# Nanobody design against an archaeal CBS domain-containing protein

The target is a CBS domain-containing protein from Archaea: MSGMTLAREMMTAPVVTLEEDMTLREATVTMARRKVSGAPVMDREGRLVGVLSESDILEEAMRKVGHEVGCRSLSFLALPYERIVRNEEVCRRFSEVGDVKVGDIMNDEVIAINGDDEAEKALETMVRFEVNRLPVIDDDGRLIGIISRQDIMWSLCRTLQAGCEKPSVMWR

The starting nanobody, numbered sequentially along its chain: QVQLVESGGGLVRTGGSLRLSCAASGSIRGLGKVKWYRQAPGLQREWIATIYRSGSTSYASSVEGRFTGSRENEETVYLYLNNLEPEDTAVYYCEVRRSRTKESYWGQGTQVTVSS

Modelled complex:
């Protein structure tokens, strides 16, 4: 049915992005300032090449977690970045990995969808690959937006009734 | 099925050198970031080196300056062990972790024995 909602019609744009040549120090600052827990990664030509999350950065910084009593119990994976960087041990670990490049630790097995794909395919892809967010690309592989489960829920909401509005973006 | 094969271990005298390799086979298309670990009998596994996708490297303080990692290609990395000492005796493992699922793959290990 040509009347189905397209990915480009439900996606969120513009998207906070990172570059693969950024250092983790730069990426950490960007993510903290922009209040995102993950972001698509672009190459020098603007093409989507990966996704980086807070957990990826934390895993790299805490590659010795099994050697330190209590670091694992700090729930680094669950805490907001601001609270994490106030921990002296975590700050020390971040300093030691700050020059590592985003491209060296990012998820380069990117699952994305084309802007002309239908909403059903976006949902199926999220379920099939167990991802909560789906980068949306154009035919040249350039990022044009991102679809979250929330975007799908709001699309469905609008289909079922009027007055559906996305909540303000707070912390992610 | 993803399989990693470590090789290059053996018996060497103190001060000697070995070259370990980690090679991928099966359905994995390239290694990405490769981590090296070692485990001596009765001790817990110790991280010793990371070879990043770009070829950049990072080392544990216990081996820095003596061990050197390098990437041969997308499917093979090496770890050069120099100036070996008896405390370097261990089974050496490589790990590849899928970036999306966080699933880890390990080889069976290669024994390095350093004699006095």
């Amino acid at each position: 049915m040509s009347g189905m909602t397209l990915a480009r019609e439900m996606m969120t744009a513009p998207v906070v992005t990172l570059e693969e040549d950024m250092t983790l120090r730069e990426a950490t600052v960007t993510m903290a300032r922009r209040k995102v827990s993950g972001a698509p990664v672009m190459d020098r030509e603007g093409r989507l090449v990966g996704v980086l999350s807070e957990s990826d950065i934390l895993e790299e910084a805490m590659r010795k977690v099994g050697h330190e009593v209590g670091c694992r119990s700090l729930s680094f994976l669950a805490l907001p970045y601001e609270r994490i960087v106030r921990n002296e041990e975590v700050c020390r670990r971040f300093s030691e990995v700050g020059d590592v490049k985003v491209g060296d630790i990012m998820n380069d097995e990117v699952i994305a969808i084309n802007g002309d794909d239908e909403a059903e395919k976006a949902l199926e892809t999220m379920v099939r690959f167990e991802v909560n967010r789906l980068p949306v690309i154009d035919d040249d592989g350039r990022l044009i937006g991102i679809i979250s489960r929330q975007d799908i829920m709001w699309s469905l909401c609008r289909t079922l009734q009027a007055g559906c509005e996305k909540p303000s973006v707070m912390w992610r | 099925q993803v399989q990693l094969v470590e090789s290059g271990g053996g018996l060497v005298r103190t001060g000697g050198s070995l070259r370990l390799s980690c090679a991928a086979s099966g359905s994995i298309r390239g290694l990405g970031k490769v981590k090296w670990y070692r485990q001596a009998p009765g001790l817990q596994r110790e991280w010793i080196a990371t070879i990043y996708r770009s070829g950049s490297t990072s080392y544990a303080s216990s081996v820095e300056g003596r061990f050197t990692g390098s990437r041969e290609n997308e499917e093979t990395v090496y770890l050069y062990l120099n100036n070996l000492e008896p405390e370097d005796t261990a089974v050496y493992y490589c790990e590849v972790r899928r970036s999306r699922t966080k699933e880890s793959y390990w080889g069976q290990g290669t024994q390095v024995t350093v004699s006095s």

All structures and binding effects described here are inferred by computation rather than measured.

## Trial 1: Tyr52Arg

With Tyr52Arg in CDR2, the nanobody is predicted to bind far more tightly. The tyrosine hydrogen-bonds to target Glu60 and rests against Val100, Asp104 and Ile105. The arginine, in a shifted pose, forms salt bridges with target Asp21 and Asp104 and lies against Glu20 and Gly103.

Binder Lys33 gives up its salt bridge to target Glu60, settling against Asp104 and Ile105 and hydrogen-bonding to the Met106 backbone. Binder Trp47 leaves target Lys64, and binder Arg53 loses its bond to the target's Gly103 backbone. A positive charge plausibly suits this acidic patch, though the gain may belong to the whole rearrangement. This design becomes the running best.

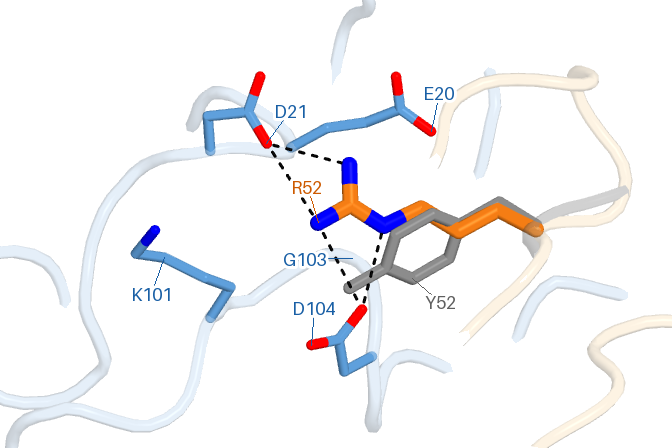
Tyr52Arg near target Glu20, Asp21 and Asp104, with the old binder laid onto the new pose, the old side chain gray, the new one orange and target residues blue. Dashes in these pictures mark polar contacts in a single prediction; the discussion ignores those that don't recur across predictions.

## Trial 2: Arg52Lys

Arg52Lys is predicted to impair binding severely. The arginine links target Asp21 and Asp104, whereas the lysine variant cannot be placed reliably on the target. Charge alone therefore seems insufficient: arginine's broad, flat guanidinium group can probably span carboxylates that a single amino group cannot. Arg52 stays.

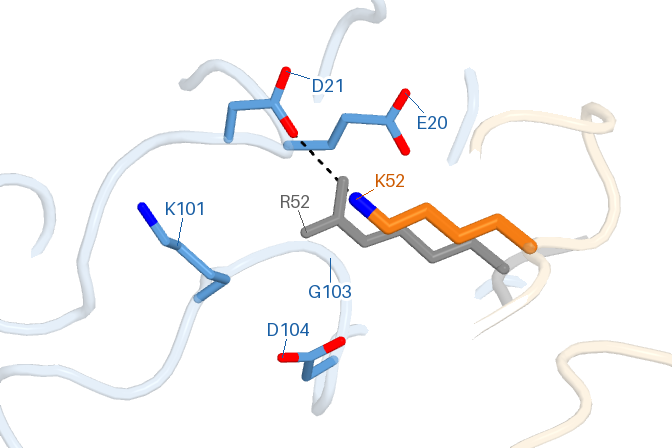
Arg52Lys with target Glu20, Asp21 and Asp104.

## Trial 3: Ser99Gly

The modelled interaction gets much weaker with Ser99Gly in CDR3. The serine sits against target Asn107 and Glu109 and hydrogen-bonds to both the side chain and backbone of Asp108. Glycine keeps only a backbone hydrogen bond to Glu109, and binder Lys102 loses its salt bridge to target Glu59. The hydroxyl appears to be an anchor, and glycine may also loosen the loop. The serine is retained.

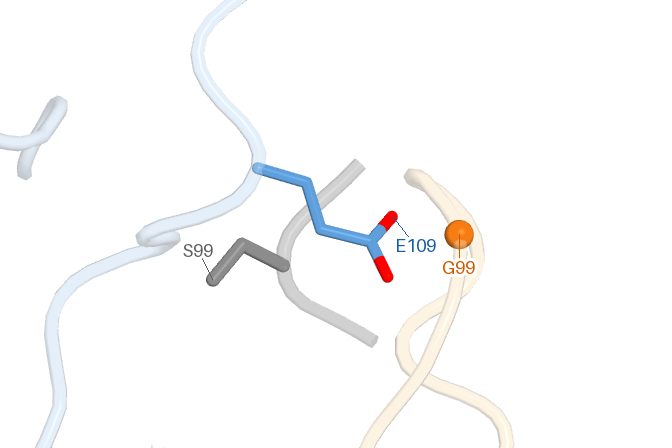
Ser99Gly beside target Glu109, with the old binder laid onto the new pose.

## Trial 4: Arg52Asn

Predicted affinity decreases sharply with Arg52Asn. No dependable complex emerges to replace the one in which arginine pairs with target Asp21 and Asp104. Asparagine can donate hydrogen bonds, but it is short and neutral, so it probably lacks both the reach and the charge for this site. The running best is unchanged.

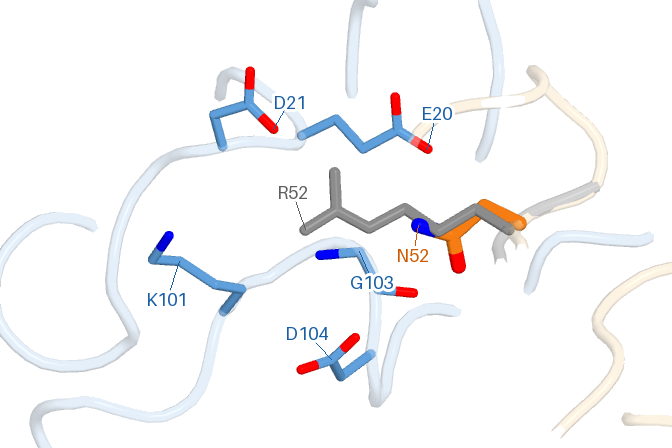
Arg52Asn with target Glu20, Asp21 and Asp104.

## Trial 5: Ser99Lys

Ser99Lys is predicted to impair binding. The lysine forms salt bridges with target Asp56 and Glu59, hydrogen-bonds to the Ile105 backbone and still touches Asn107, but the serine's bonds to Asp108 and Glu109 disappear. Binder Lys102 meanwhile loses its salt bridge to target Asp56, and binder Arg53 loses some contact with target Asp108.

The new charge seems partly to take over a job that binder Lys102 already does. As with glycine, giving up the serine's bonds to target Asp108 is the likely cost, and Ser99 remains.

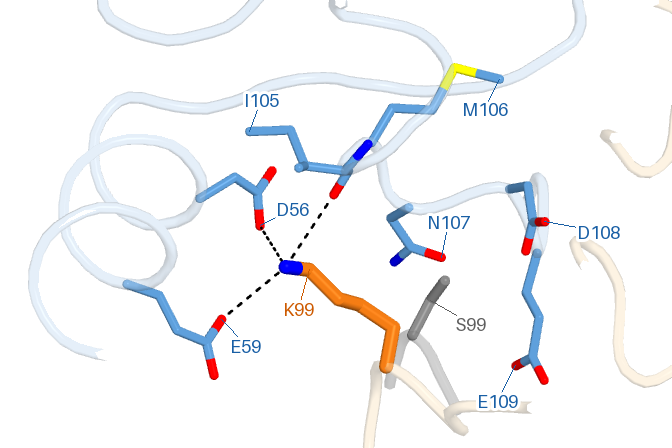
Ser99Lys with target Asp56, Glu59 and the stretch from Ile105 to Glu109.

## Trial 6: Ser54Asn

With Ser54Asn in CDR2, predicted affinity is essentially unchanged. Asparagine hydrogen-bonds to target Glu20 just as serine does. Elsewhere, binder Arg53 gains a salt bridge to target Glu109, while binder Lys33 loses its backbone hydrogen bond to target Asp108. These changes may roughly cancel, and the substitution is not carried forward.

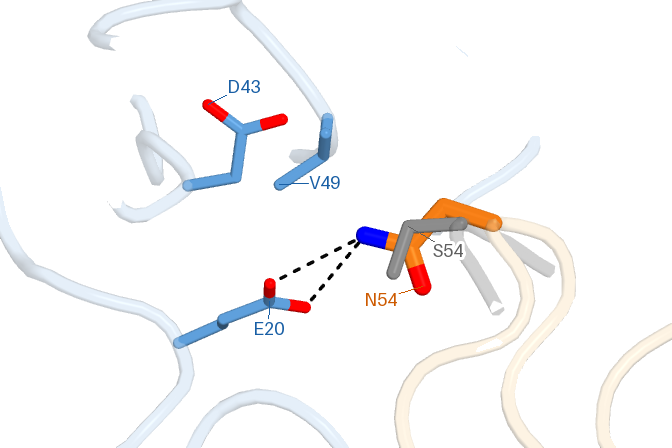
Ser54Asn with target Glu20, Asp43 and Val49.

## Trial 7: Ser58Ile

The modelled interface deteriorates greatly with Ser58Ile in CDR2. Serine donates a hydrogen bond to target Asp104, and with isoleucine the binder's position becomes uncertain. A branched hydrocarbon cannot replace that bond and would probably crowd a carboxylate that needs polar partners. The running best keeps Ser58.

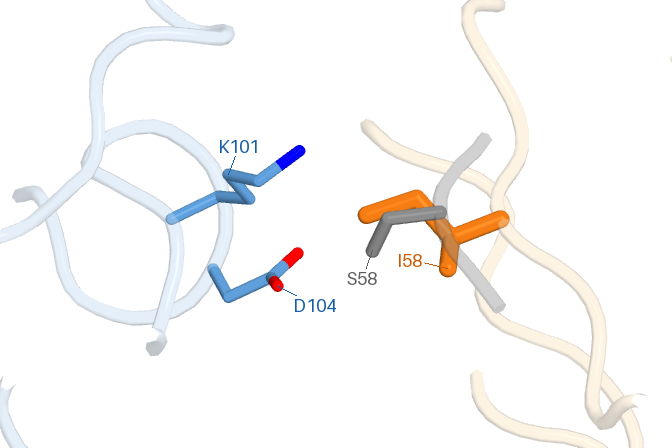
Ser58Ile beside target Lys101 and Asp104.

## Trial 8: Thr50Arg

Thr50Arg, also in CDR2, is predicted to make binding much weaker. Threonine fits against target Asp104, while the arginine variant yields no trustworthy arrangement. Although a positive charge next to an aspartate looks attractive, binder Lys33, Arg52 and Ser58 already surround that target residue, probably leaving little room for a long side chain. Threonine is kept.

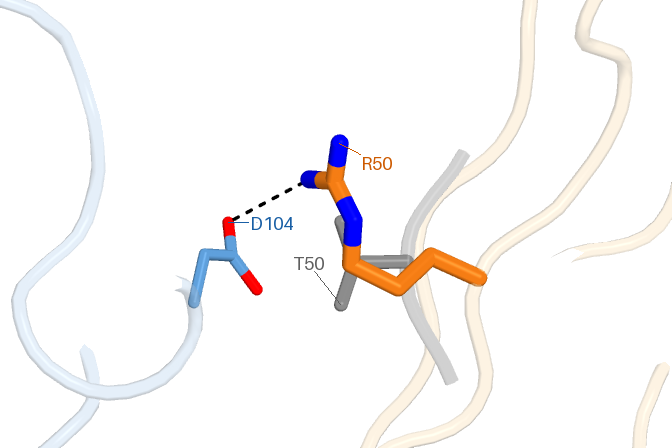
Thr50Arg beside target Asp104.

## Trial 9: Ser56Asn

Ser56Asn in CDR2 brings a large decrease in predicted affinity. The serine hydrogen-bonds to target Glu20, and the asparagine variant has no well-defined binding mode. The same exchange is tolerated at binder position 54, so position 56 may be more demanding about size or geometry, although the contacts do not show why. The substitution is dropped.

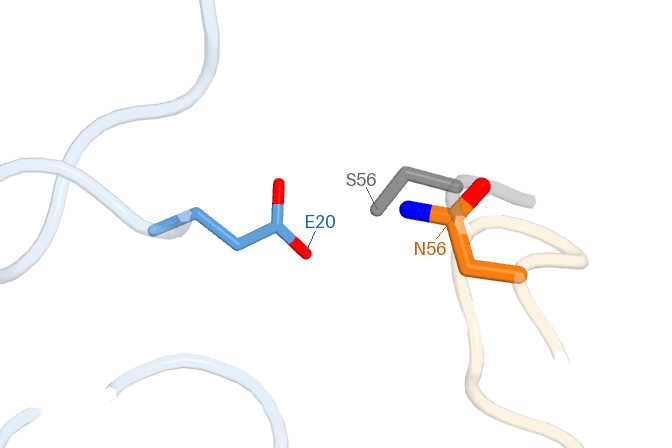
Ser56Asn beside target Glu20.

## Trial 10: Gly32Tyr

The nanobody is predicted to bind far more weakly with Gly32Tyr in CDR1. Glycine only grazes target Asp108, and tyrosine finds no lasting contact with the target at all. Binder Arg53 also loses its salt bridge to target Asp108. The ring may disturb the neighboring loops, or CDR1 may need a backbone shape that favors glycine. Gly32 stays.

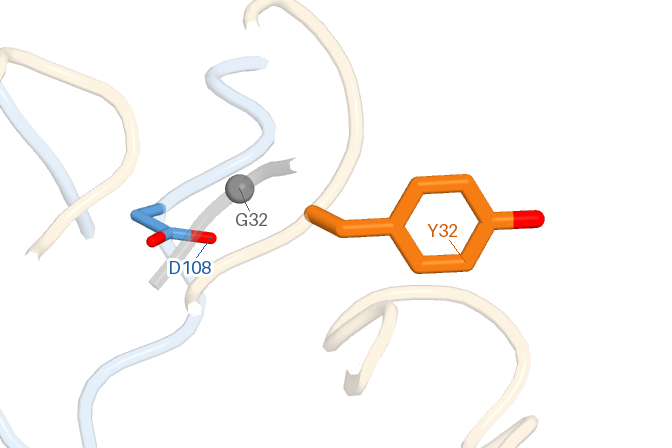
Gly32Tyr near target Asp108.

## Trial 11: Lys33Asp

With Lys33Asp in CDR1, the modelled interaction gets drastically weaker. Lysine lies along target Asp104 and Ile105, hydrogen-bonds to the Met106 backbone, and holds Asp108 through a salt bridge and a backbone hydrogen bond. The aspartate variant cannot be positioned with any certainty. A short, negative side chain is presumably repelled by these target aspartates and cannot donate to backbone carbonyls. The running best stands.

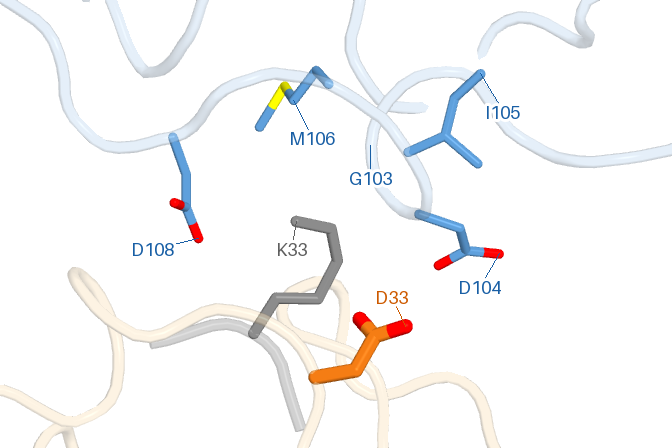
Lys33Asp with target Asp104, Ile105, Met106 and Asp108.

## Trial 12: Ser56Arg

Ser56Arg is predicted to impair binding greatly. The serine's hydrogen bond to target Glu20 gives way to salt bridges with Glu20 and Asp21, but the arginine also comes close to the positive target Arg44. Binder Arg52 and Ser54 lose contacts with target Glu20, and binder Lys102 loses some contact with target Glu59.

Repulsion may contribute, but neutral asparagine also fares poorly here. The simpler inference is that larger residues upset the way CDR2 sits around target Glu20. Ser56 is retained.

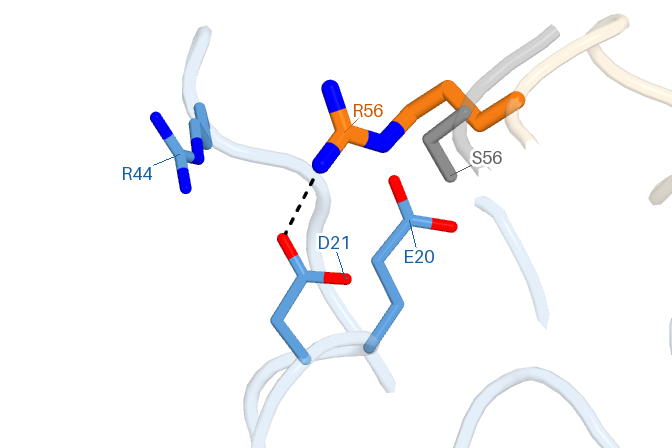
Ser56Arg with target Glu20, Asp21 and Arg44.

## Trial 13: Ser54Arg

Predicted affinity increases with Ser54Arg. The position gives up its hydrogen bond to target Glu20, and the arginine instead rests against target Val49, close to the like charge of Arg47. These contacts do not readily explain the gain. Added surface contact or general attraction to an acidic target could contribute, and either would fit the lack of change with the shorter, neutral asparagine. The design carrying Arg52 and Arg54 becomes the running best.

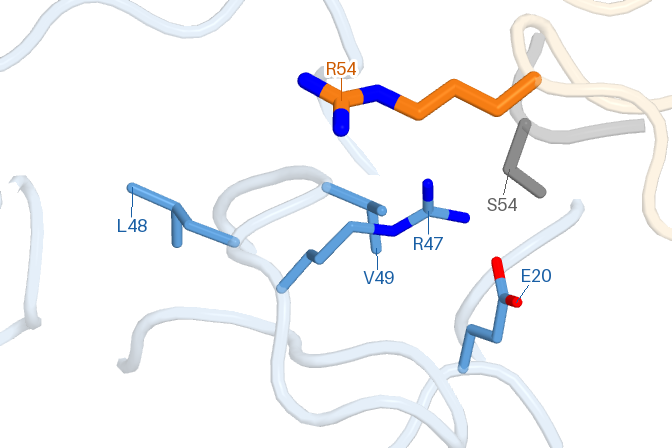
Ser54Arg with target Glu20, Arg47, Leu48 and Val49.

## Trial 14: Lys33Arg

The modelled interface improves with Lys33Arg. Like lysine, arginine lies against target Asp104 and Ile105, hydrogen-bonds to the Met106 backbone and forms a salt bridge with Asp108. The backbone hydrogen bond to Asp108 is lost, but new bonds reach the target backbone at Gly103 and Asp104. The guanidinium group's extra donors probably account for the gain, engaging a run of carbonyls while preserving the charge. Arg33 joins the running best.

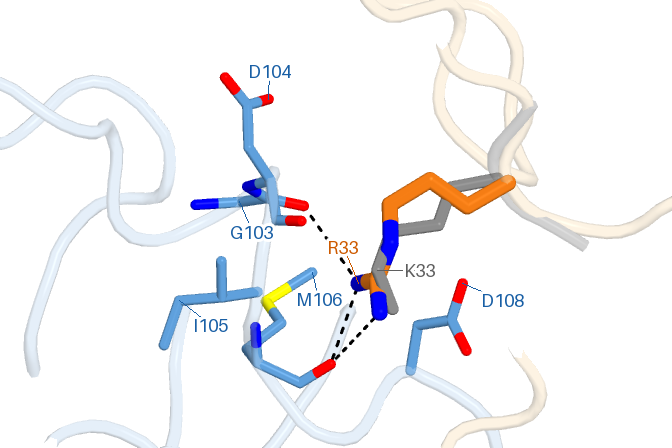
Lys33Arg with target Gly103, Asp104, Ile105, Met106 and Asp108.

## Trial 15: Thr50Lys

Thr50Lys causes a steep fall in predicted affinity. Threonine nestles against target Asp104, whereas the lysine variant, like the arginine variant before it, has no reliable placement. Both results suggest that this position cannot accommodate a long, positive side chain, whether for lack of room or because the binder has similar charges nearby. Thr50 remains.

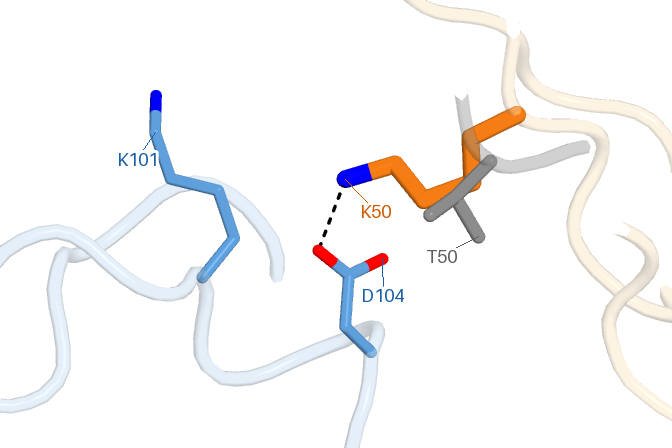
Thr50Lys beside target Lys101 and Asp104.

## Trial 16: Arg52Leu

With Arg52Leu, the nanobody is predicted to bind much more weakly. In the running best, the arginine forms salt bridges with target Glu20, Asp21 and Asp104 and touches Gly103. Leucine can make none of those charge pairs, and the complex becomes ill-defined. Together with tyrosine, lysine and asparagine, it points to a need for arginine's combination of reach, charge and hydrogen-bond donors. Arg52 is kept.

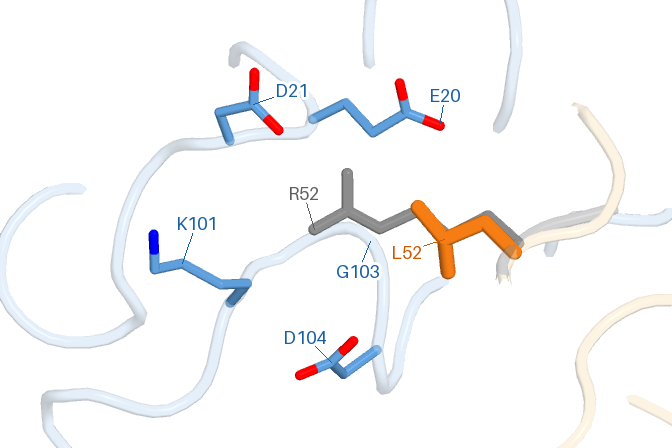
Arg52Leu with target Glu20, Asp21, Gly103 and Asp104.

## Trial 17: Arg33Leu

The modelled interface deteriorates sharply with Arg33Leu. Leucine still touches target Asp104, but the arginine's salt bridge to Asp108, its contact with Ile105 and its bonds to the target backbone all vanish. Binder Arg53 loses a hydrogen bond to the target's Asp108 backbone, and binder Ser99 loses its backbone bond to target Glu109. Nonpolar contact alone seems inadequate where a positive donor supports the surrounding network. The substitution is not adopted.

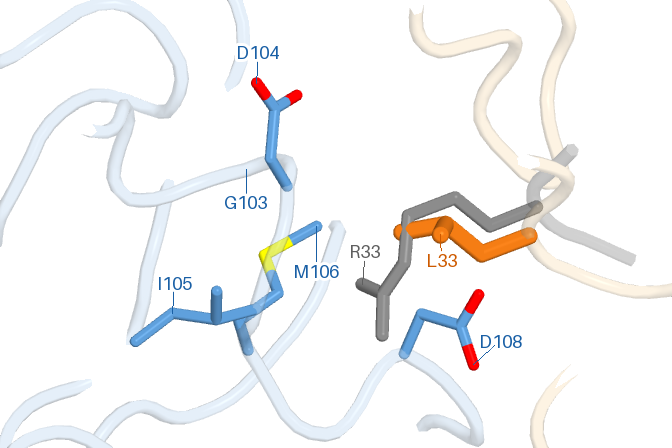
Arg33Leu with target Gly103, Asp104, Ile105, Met106 and Asp108.

## The final design and what the target favors

The best design overall is Lys33Arg/Tyr52Arg/Ser54Arg. It is predicted to bind far more tightly than the starting nanobody, and its interface is modelled with confidence.

Its sequence is: QVQLVESGGGLVRTGGSLRLSCAASGSIRGLGRVKWYRQAPGLQREWIATIRRRGSTSYASSVEGRFTGSRENEETVYLYLNNLEPEDTAVYYCEVRRSRTKESYWGQGTQVTVSS

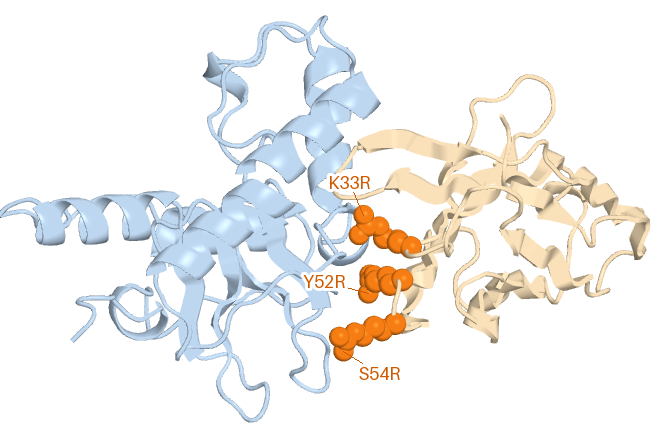
The whole final complex, with the target pale blue, the binder pale orange and the side chains that differ from the start shown as orange spheres.

The predictions favor precisely placed positive charges and hydrogen-bond donors against an acidic surface, centered on target Gly103 to Glu109 and flanked by Glu20 and Asp21. Arginine is preferred at binder position 52, where it links those flanking acids to Asp104, and at position 33, where it engages the target backbone and Asp108. It also helps at binder position 54, for unclear reasons: the Val49 contact does not persist in the final model, while target Arg47 remains close.

Small residues are favored around these arginines: binder Thr50 and Ser58 at target Asp104, Ser56 at target Glu20, Ser99 along target Met106 to Glu109, and Gly32 in CDR1. Binder Arg53 pairs with target Asp108, Lys102 with target Asp56 and Glu59, and Glu95 with target Arg63, although no trial tests these positions directly.

The predictions argue against nonpolar replacements at binder positions 33, 52 and 58, a negative charge at 33, added bulk at 32, 50 and 56, and loss of the hydroxyl at 99. They also argue against adding positive charge indiscriminately: at binder positions 56 and 99, new salt bridges come at the expense of existing contacts, and predicted affinity decreases.